# Mutating an antibody Fv against a glutaredoxin-like protein

The target, a glutaredoxin-like protein from Ustilaginales (possibly one domain of it): MRLTQSLLNAVRSASKPAQLMLYTGTDCQLCDVMKIEIQKVALTHPIQLSTYNIRDDSLPDVQHWRRRYQYDIPVLHLDGNGRF

The starting antibody Fv: VH: EVKLHQSGAELVNPGASVKISCKAPGYGLSSYLIEWVKQRPGHGLEWIGEIWAGFELINYNEKFKDKATFTADTSSNTAYMQLSSLTSDDSAVYYCAKLAYMYWGQGTTVTVSS VL: DIELTQSPSSMYASLGERVTITCKASQDISNYVNWFQQKPGKSPKTLIYHTSKLKDGVPSRFSGSGSGQDYSLIISSLEFEDMGIYYCLQAKKRPLTFGGGTKLELK

Predicted structure:
């Protein structure tokens, strides 16, 4: 898969656990595909993952991230930078 | 170095259950995939399955789906594996591992008495 | 299930010798391979991840290579501390499977 290979390429230069943030939402089929691709890479590369559900109204600052990403999820940041 | 600490050795009767704990110091059990592995003398290593609490993801090896149950307590950063209906074939060392097997627990020996 | 066949199952080798341990998969595993070393009474220790990546702190005499179905762990110059059992793992397809192990002993 193009997405899996892109993620593999990005984490190859990391000497520490790669730090990923996945911006996701409830009932997001493309987010489920992204989760599967992350799981494939995580089997052989050290990854530490946080998730942010932009459709969870209980989260602080959720309106900011929903406004920013609601038409773009899933969005993945590596080490606080970049999107895939 | 982040180490996984497993609960101590268990001596149990056939037909019983046992619950093995796997604790990472500090924060973040939800942020990584935890693997569970069985090792019997002469049988090498067998993958039991995995849990990723942050994704609400659990996968079992079909061989172990009626034997093992994974849970996690994110408030205590502890993953658990319960083994049920124990037989002598379940006597083994059980490991947890994280971050693509970069870190392993010290192992928990389970001995099922006759 | 993807079967991994390790060769040899055991071997004796001398200090300074080049050692090669192979892992053959029953189907393509696309470089999703890790290598571990296990000492008696100890947990496995990761040496190589994703075919050829050396874990930090592992001596540079260890290397890994391969593609498709055929993978190798290489110790360029054997040292006394390298004795133990070596395992490969495939992580291409669930269930994840390990090779049967290679016991490495000093002559």
């Amino acid at each position: 898969m193009r997405l899996t290979q892109s993620l593999l390429n990005a984490v190859r230069s990391a000497s520490k656990p790669a730090q990923l943030m996945l911006y996701t939402g409830t009932d997001c089929q493309l987010c489920d595909v992204m989760k599967i691709e992350i799981q494939k890479v995580a089997l052989t590369h050290p990854i530490q993952l946080s998730t942010y559900n932009i459709r969870d109204d209980s989260l602080p600052d959720v309106q900011h991230w929903r406004r920013r990403y609601q038409y773009d999820i899933p969005v993945l940041h590596l080490d606080g930078n970049g999107r895939f | 170095e982040v180490k996984l600490h497993q609960s101590g050795a268990e001596l149990v009767n056939p037909g019983a259950s046992v619950k093995i704990s796997c604790k990472a110091p500090g924060y973040g059990l939800s942020s990584y995939l935890i693997e569970w592995v069985k090792q019997r003398p002469g049988h090498g290593l067998e993958w039991i399955g995995e849990i990723w609490a942050g994704f609400e993801l659990i996968n079992y090896n079909e061989k172990f789906k009626d034997k093992a149950t994974f849970t996690a307590d994110t408030s205590s950063n502890t993953a658990y594996m319960q083994l049920s209906s124990l037989t002598s074939d379940d006597s083994a060392v059980y490991y947890c591992a994280k971050l693509a097997y970069m870190y392993w627990g010290q192992g928990t020996t389970v001995t099922v008495s006759s | 299930d993807i079967e991994l066949t390790q060769s040899p199952s055991s071997m004796y080798a001398s200090l300074g010798e080049r050692v090669t341990i192979t892992c053959k998969a029953s189907q393509d595993i696309s470089n999703y391979v890790n290598w571990f070393q296990q000492k008696p009474g100890k947990s496995p220790k990761t040496l190589i991840y994703h075919t050829s990546k050396l874990k930090d702190g592992v001596p540079s005499r260890f290397s890994g290579s391969g593609s498709g179905q055929d993978y190798s762990l290489i110790i360029s110059s054997l040292e006394f501390e390298d004795m133990g059992i070596y395992y490969c793992l495939q992580a291409k397809k669930r269930p994840l499977t390990f090779g049967g192990g290679t016991k490495l002993e000093l002559k």

The site centres on a target helix running through Lys35, Gln39, Ala42, Leu43 and Thr44, a short loop at His45 and Pro46, and a strand from Ile47 to Thr51. Leu8, Arg12 and Pro17 contribute from nearer the N-terminus. The heavy chain covers the strand and much of the helix, while the light chain meets the helix end and the loop.

Antibody residues are always marked heavy or light, and all others belong to the target. Numbering is sequential along each chain and follows no antibody scheme. All structures and binding changes here are computed, and none was measured at the bench.

Round 1. Heavy leucine 99 to arginine is predicted to be strongly deleterious. In the starting design this CDR-H3 leucine lies against Pro17, Pro46 and Ile47, a largely nonpolar patch. With arginine the complex cannot be modelled reliably, so there are no new contacts to read, but burying a long, charged side chain there is probably costly. The starting design remains the current lead.

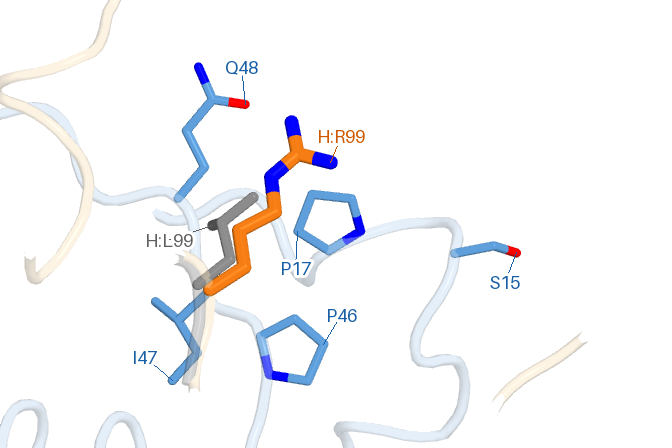
Heavy leucine 99 to arginine near Pro17, Pro46 and Ile47, with the old side chain gray, the new one orange and target residues blue, as in all close-ups. Only one of the repeated predictions is pictured each time, with dashes for its possible hydrogen bonds; the text counts only contacts that most of the models share.

Round 2. Heavy serine 31 to threonine, in CDR-H1, is predicted to be beneficial. The serine touches Gln48 and makes a backbone-to-backbone hydrogen bond with Leu49. Threonine preserves both, adds a hydrogen bond to Gln48 and also rests against Leu49. Its extra methyl group plausibly improves the fit along the strand, outweighing a lost contact between heavy Phe55 and Ile38. This variant becomes the current lead.

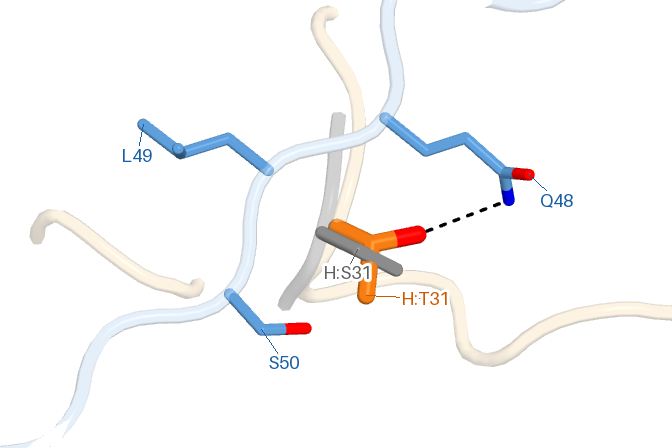
Heavy serine 31 to threonine beside Gln48, Leu49 and Ser50.

Round 3. For heavy tyrosine 27 to histidine, the predicted effect is deleterious. In the current lead this CDR-H1 tyrosine reaches Gln48, whereas the smaller histidine makes no consistent contact with the target. Heavy Trp52 also loses Leu49 and light His50 loses Leu8, which suggests a small shift across the interface. The tyrosine stays.

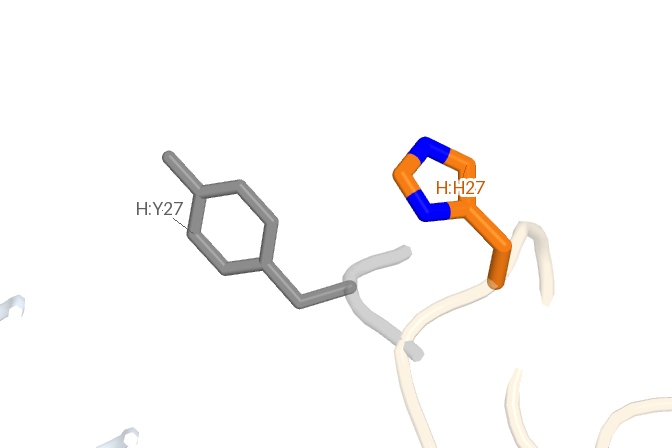
Heavy tyrosine 27 to histidine, with the old binder overlaid on the new pose and no target residue near enough to draw.

Round 4. Light histidine 50 to glutamine is also predicted to be deleterious. The CDR-L2 histidine contacts Leu8, Thr44 and His45 and hydrogen-bonds to Thr44. Glutamine stays against Thr44 and His45, but lets go of Leu8 and moves its hydrogen bond to His45, while heavy Ala100 picks up Pro46. A rigid ring seems to suit this junction better than a flexible amide, and the histidine is retained.

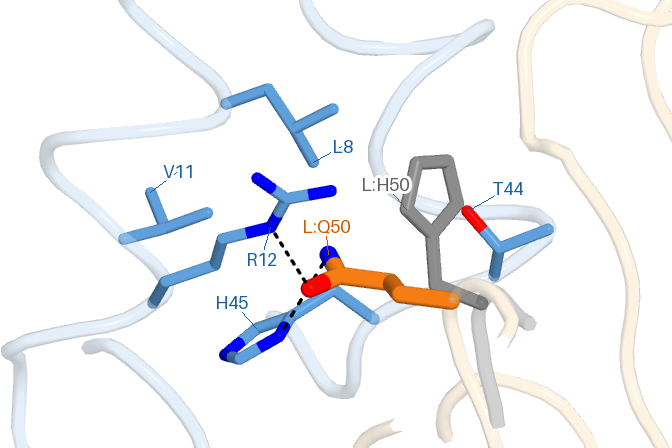
Light histidine 50 to glutamine among Leu8, Thr44 and His45.

Round 5. Heavy leucine 99 to methionine comes out neutral in the prediction. Methionine keeps the leucine's contacts with Pro17 and Pro46 and extends to Gln48, with no apparent profit. Another uncharged side chain of similar size can evidently cover the prolines. The current lead is unchanged.

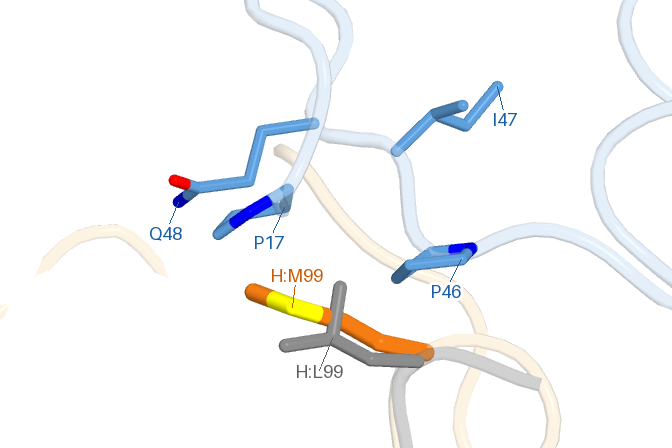
Heavy leucine 99 to methionine near Pro17, Pro46 and Gln48.

Round 6. Light valine 33 to isoleucine is predicted to be deleterious, conservative though it is. Either residue only grazes Thr44 from CDR-L1. Elsewhere, light Lys53 gains Arg12 and light His50 loses Leu8. These contacts do not readily explain the result, although the extra bulk may disturb the seating of neighbouring loops. Valine stays.

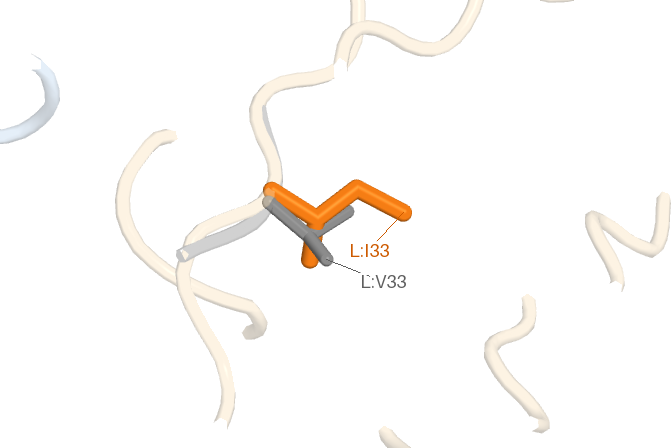
Light valine 33 to isoleucine, with no target residue within drawing range.

Round 7. A strongly deleterious effect is predicted for heavy methionine 102 to proline. The methionine rests on Pro46, and the variant gives no trustworthy docking arrangement. Proline shortens the side chain, removes a backbone NH and restricts CDR-H3, any of which could be responsible. The mutation is dropped.

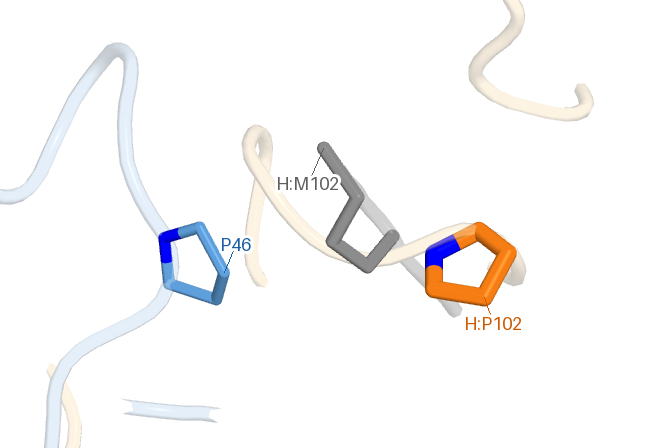
Heavy methionine 102 to proline opposite Pro46.

Round 8. Light leucine 96 to tryptophan is predicted to be deleterious. Both side chains meet Leu43 from CDR-L3, so the much larger indole brings no new partner. It may simply crowd a space that leucine already fills, and leucine is kept.

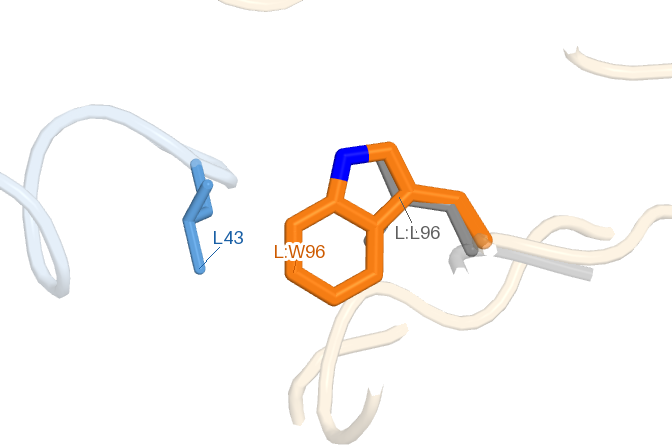
Light leucine 96 to tryptophan next to Leu43.

Round 9. Heavy alanine 100 to serine registers as deleterious in the prediction. The CDR-H3 alanine sits against Thr44 and His45. Serine keeps both and adds a hydrogen bond to the His45 backbone, but that bond may not repay the cost of stripping water from a hydroxyl. The current lead keeps alanine.

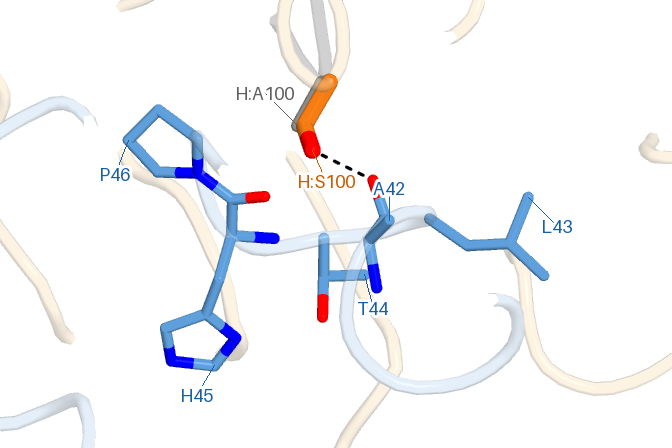
Heavy alanine 100 to serine beside Thr44, His45 and Pro46.

Round 10. Heavy leucine 33 to phenylalanine is predicted to be beneficial. In the current lead the CDR-H1 leucine only brushes Leu43, while phenylalanine lies against both Leu43 and Gln39. The broad ring probably fills spare room along the helix face. Heavy Leu57 gives up Gln39 and light His50 gives up Leu8, yet the balance is favourable, and this is the new current lead.

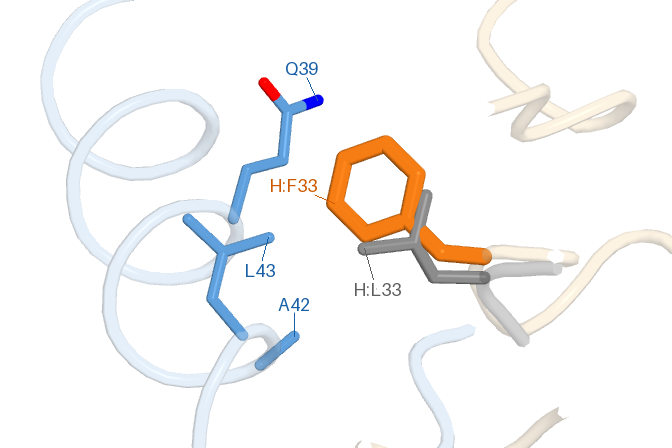
Heavy leucine 33 to phenylalanine facing Gln39, Ala42 and Leu43.

Round 11. Heavy tyrosine 32 to asparagine, next door, is predicted to be strongly deleterious. The tyrosine lies against Gln48. Asparagine forfeits that contact and hydrogen-bonds to the Ile47 backbone instead, apparently a poor exchange for an aromatic surface that may also brace CDR-H1. The tyrosine is retained.

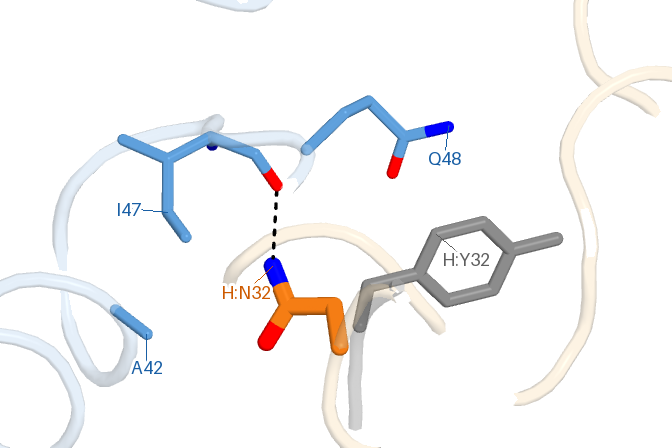
Heavy tyrosine 32 to asparagine near Ile47 and Gln48.

Round 12. The prediction for heavy leucine 99 to glutamine is neutral. Glutamine covers Pro17 and Pro46 as leucine does and adds a hydrogen bond to the Ile47 backbone. Heavy Phe33 gains Ala42, light His50 regains Leu8, and light Lys53 bonds to the Leu8 backbone, all without net benefit. Since a polar amide is tolerated, arginine's problem in round 1 is more likely charge or length than polarity itself. Leucine stays.

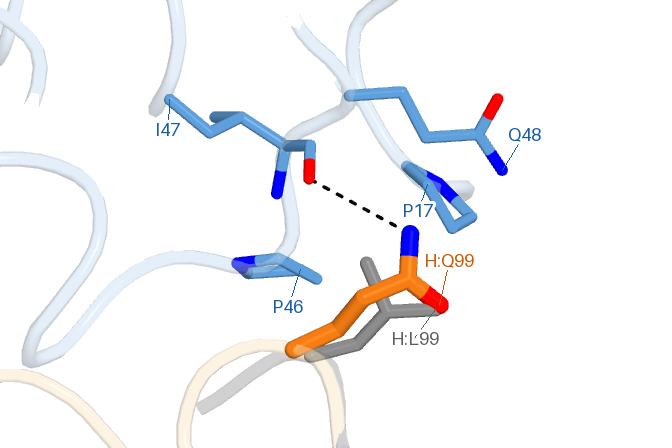
Heavy leucine 99 to glutamine near Pro17, Pro46 and Ile47.

Round 13. Light tyrosine 49 to arginine is predicted to be strongly deleterious. This framework tyrosine contacts Lys16, His45 and Pro46 and hydrogen-bonds to Lys16. The arginine variant cannot be placed on the target with confidence. Losing the ring and bringing a positive charge near Lys16 could both contribute, and the mutation is not kept.

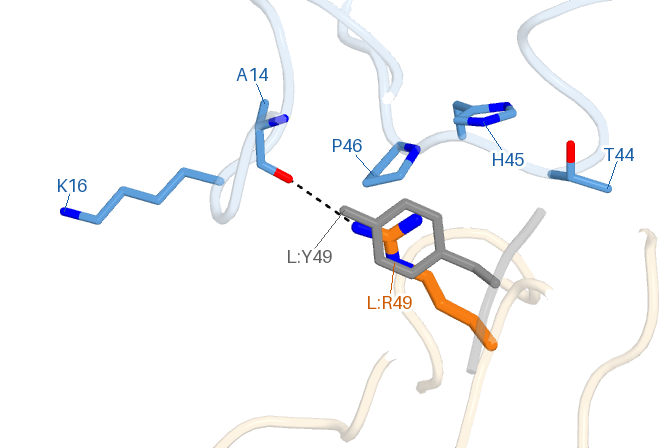
Light tyrosine 49 to arginine near Lys16, His45 and Pro46.

Round 14. Light tyrosine 49 to alanine is likewise predicted to be strongly deleterious, again leaving the docking uncertain. A methyl group is unlikely to span Lys16, His45 and Pro46. Because alanine adds no charge, losing the tyrosine side chain appears to be damaging in itself. The current lead stands.

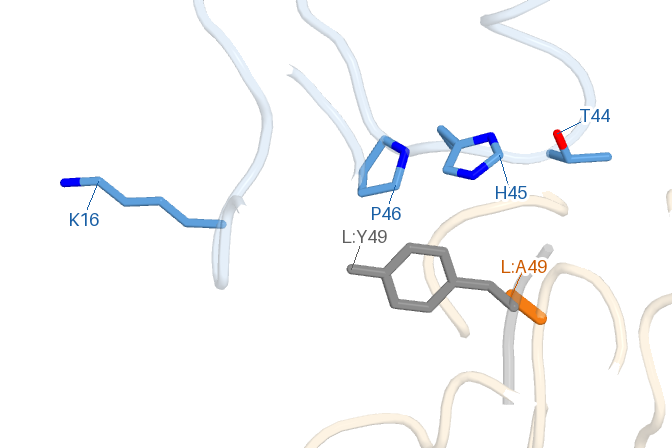
Light tyrosine 49 to alanine opposite Lys16, His45 and Pro46.

Round 15. With light tyrosine 32 to lysine, the predicted effect is strongly deleterious. The CDR-L1 tyrosine leans on Thr44 at the helix end, and no dependable complex emerges for lysine. Replacing a flat ring with a flexible cation near the target's Lys40 is a plausible cause. Tyrosine stays.

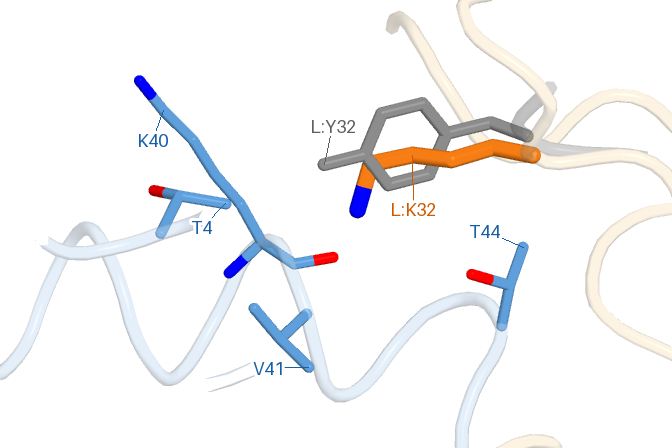
Light tyrosine 32 to lysine, overlaid on the earlier design's pose, with Lys40, Val41 and Thr44.

Round 16. Heavy alanine 100 to glutamate is predicted to be strongly deleterious. The alanine's close fit against Thr44 and His45 gives way to a complex too uncertain to interpret. Taken with the serine result, this suggests a tight spot that tolerates added size and polarity poorly, so alanine remains.

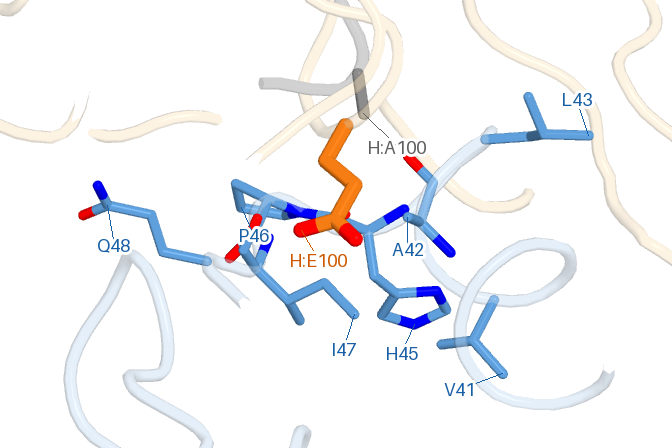
Heavy alanine 100 to glutamate, overlaid on the earlier design's pose, near Leu43, His45 and Pro46.

Round 17. Light alanine 91 to tyrosine also has a strongly deleterious predicted effect. The CDR-L3 alanine touches Leu43, and the variant finds no well-defined position on the target. As in round 8, the light-chain side of Leu43 seems to lack room for a large ring. The mutation is discarded.

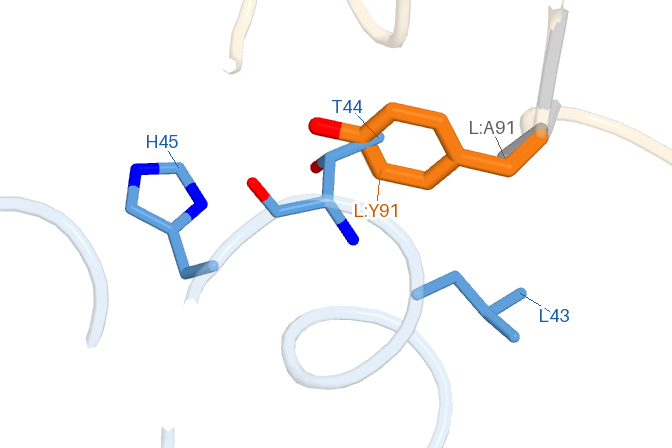
Light alanine 91 to tyrosine, overlaid on the earlier design's pose, by Leu43, Thr44 and His45.

Round 18. Light tyrosine 49 to phenylalanine is predicted to be beneficial. Without the hydroxyl, the ring keeps His45 and Pro46 but exchanges Lys16, hydrogen bond included, for Ser13 and Ala14. Light Asn34 now meets Thr44, light His50 recovers Leu8, and light Lys53 bonds to the Leu8 backbone. Read with the arginine and alanine results, this suggests that the ring is what matters, and that removing the hydroxyl lets the target's loop settle differently. The variant becomes the current lead.

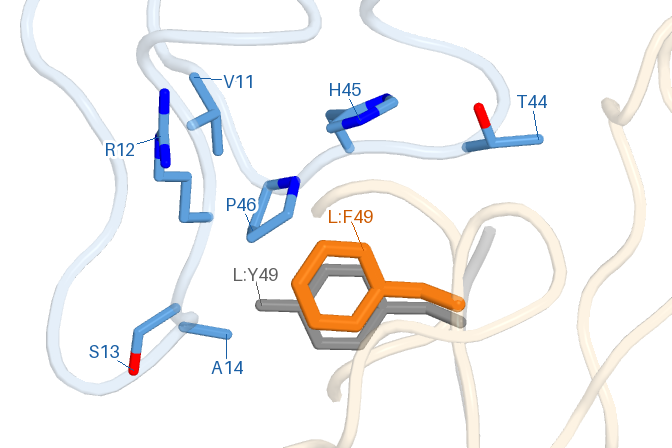
Light tyrosine 49 to phenylalanine among Ser13, Ala14, His45 and Pro46.

The best design overall carries heavy Thr31, heavy Phe33 and light Phe49. It is predicted to be a large improvement on the start, though its modelled interface is only moderately confident.

Its sequence is: VH: EVKLHQSGAELVNPGASVKISCKAPGYGLSTYFIEWVKQRPGHGLEWIGEIWAGFELINYNEKFKDKATFTADTSSNTAYMQLSSLTSDDSAVYYCAKLAYMYWGQGTTVTVSS VL: DIELTQSPSSMYASLGERVTITCKASQDISNYVNWFQQKPGKSPKTLIFHTSKLKDGVPSRFSGSGSGQDYSLIISSLEFEDMGIYYCLQAKKRPLTFGGGTKLELK

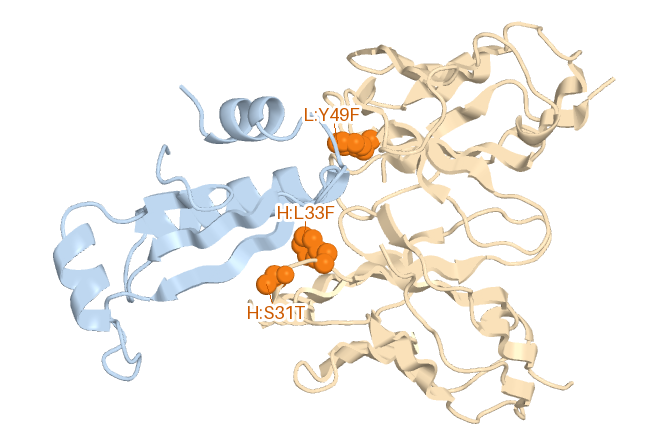
The final complex, with the target pale blue, the binder pale orange and the side chains that differ from the start shown as orange spheres.

For this target, the predictions favour well-fitted, mostly uncharged surfaces around the stretch from Gln39 to Leu49. Along the strand they prefer threonine at heavy 31, hydrogen-bonded to Gln48 and the Leu49 backbone, with tyrosines retained at heavy 27 and 32. On the helix they favour phenylalanine at heavy 33, tyrosine at light 32 and histidine at light 50. Heavy Trp52 and Phe55 also cover the helix and strand, though neither was varied.

Around His45 and Pro46, the predictions favour phenylalanine at light 49, methionine over proline at heavy 102, and a medium-sized uncharged residue at heavy 99, where leucine, methionine and glutamine perform alike. Alanine is preferred at heavy 100 and light 91, as are leucine at light 96 and valine at light 33. In the final model, light Lys53 and Asp56 add hydrogen bonds toward the target's N-terminal region, but their importance is untested.

The changes to avoid, on these predictions, are new charges in the contact core, loss of its aromatic rings, and extra bulk on the light-chain side of Leu43. A new hydrogen bond is not in itself a sign of better predicted binding, since several variants gain one and fare no better, or worse.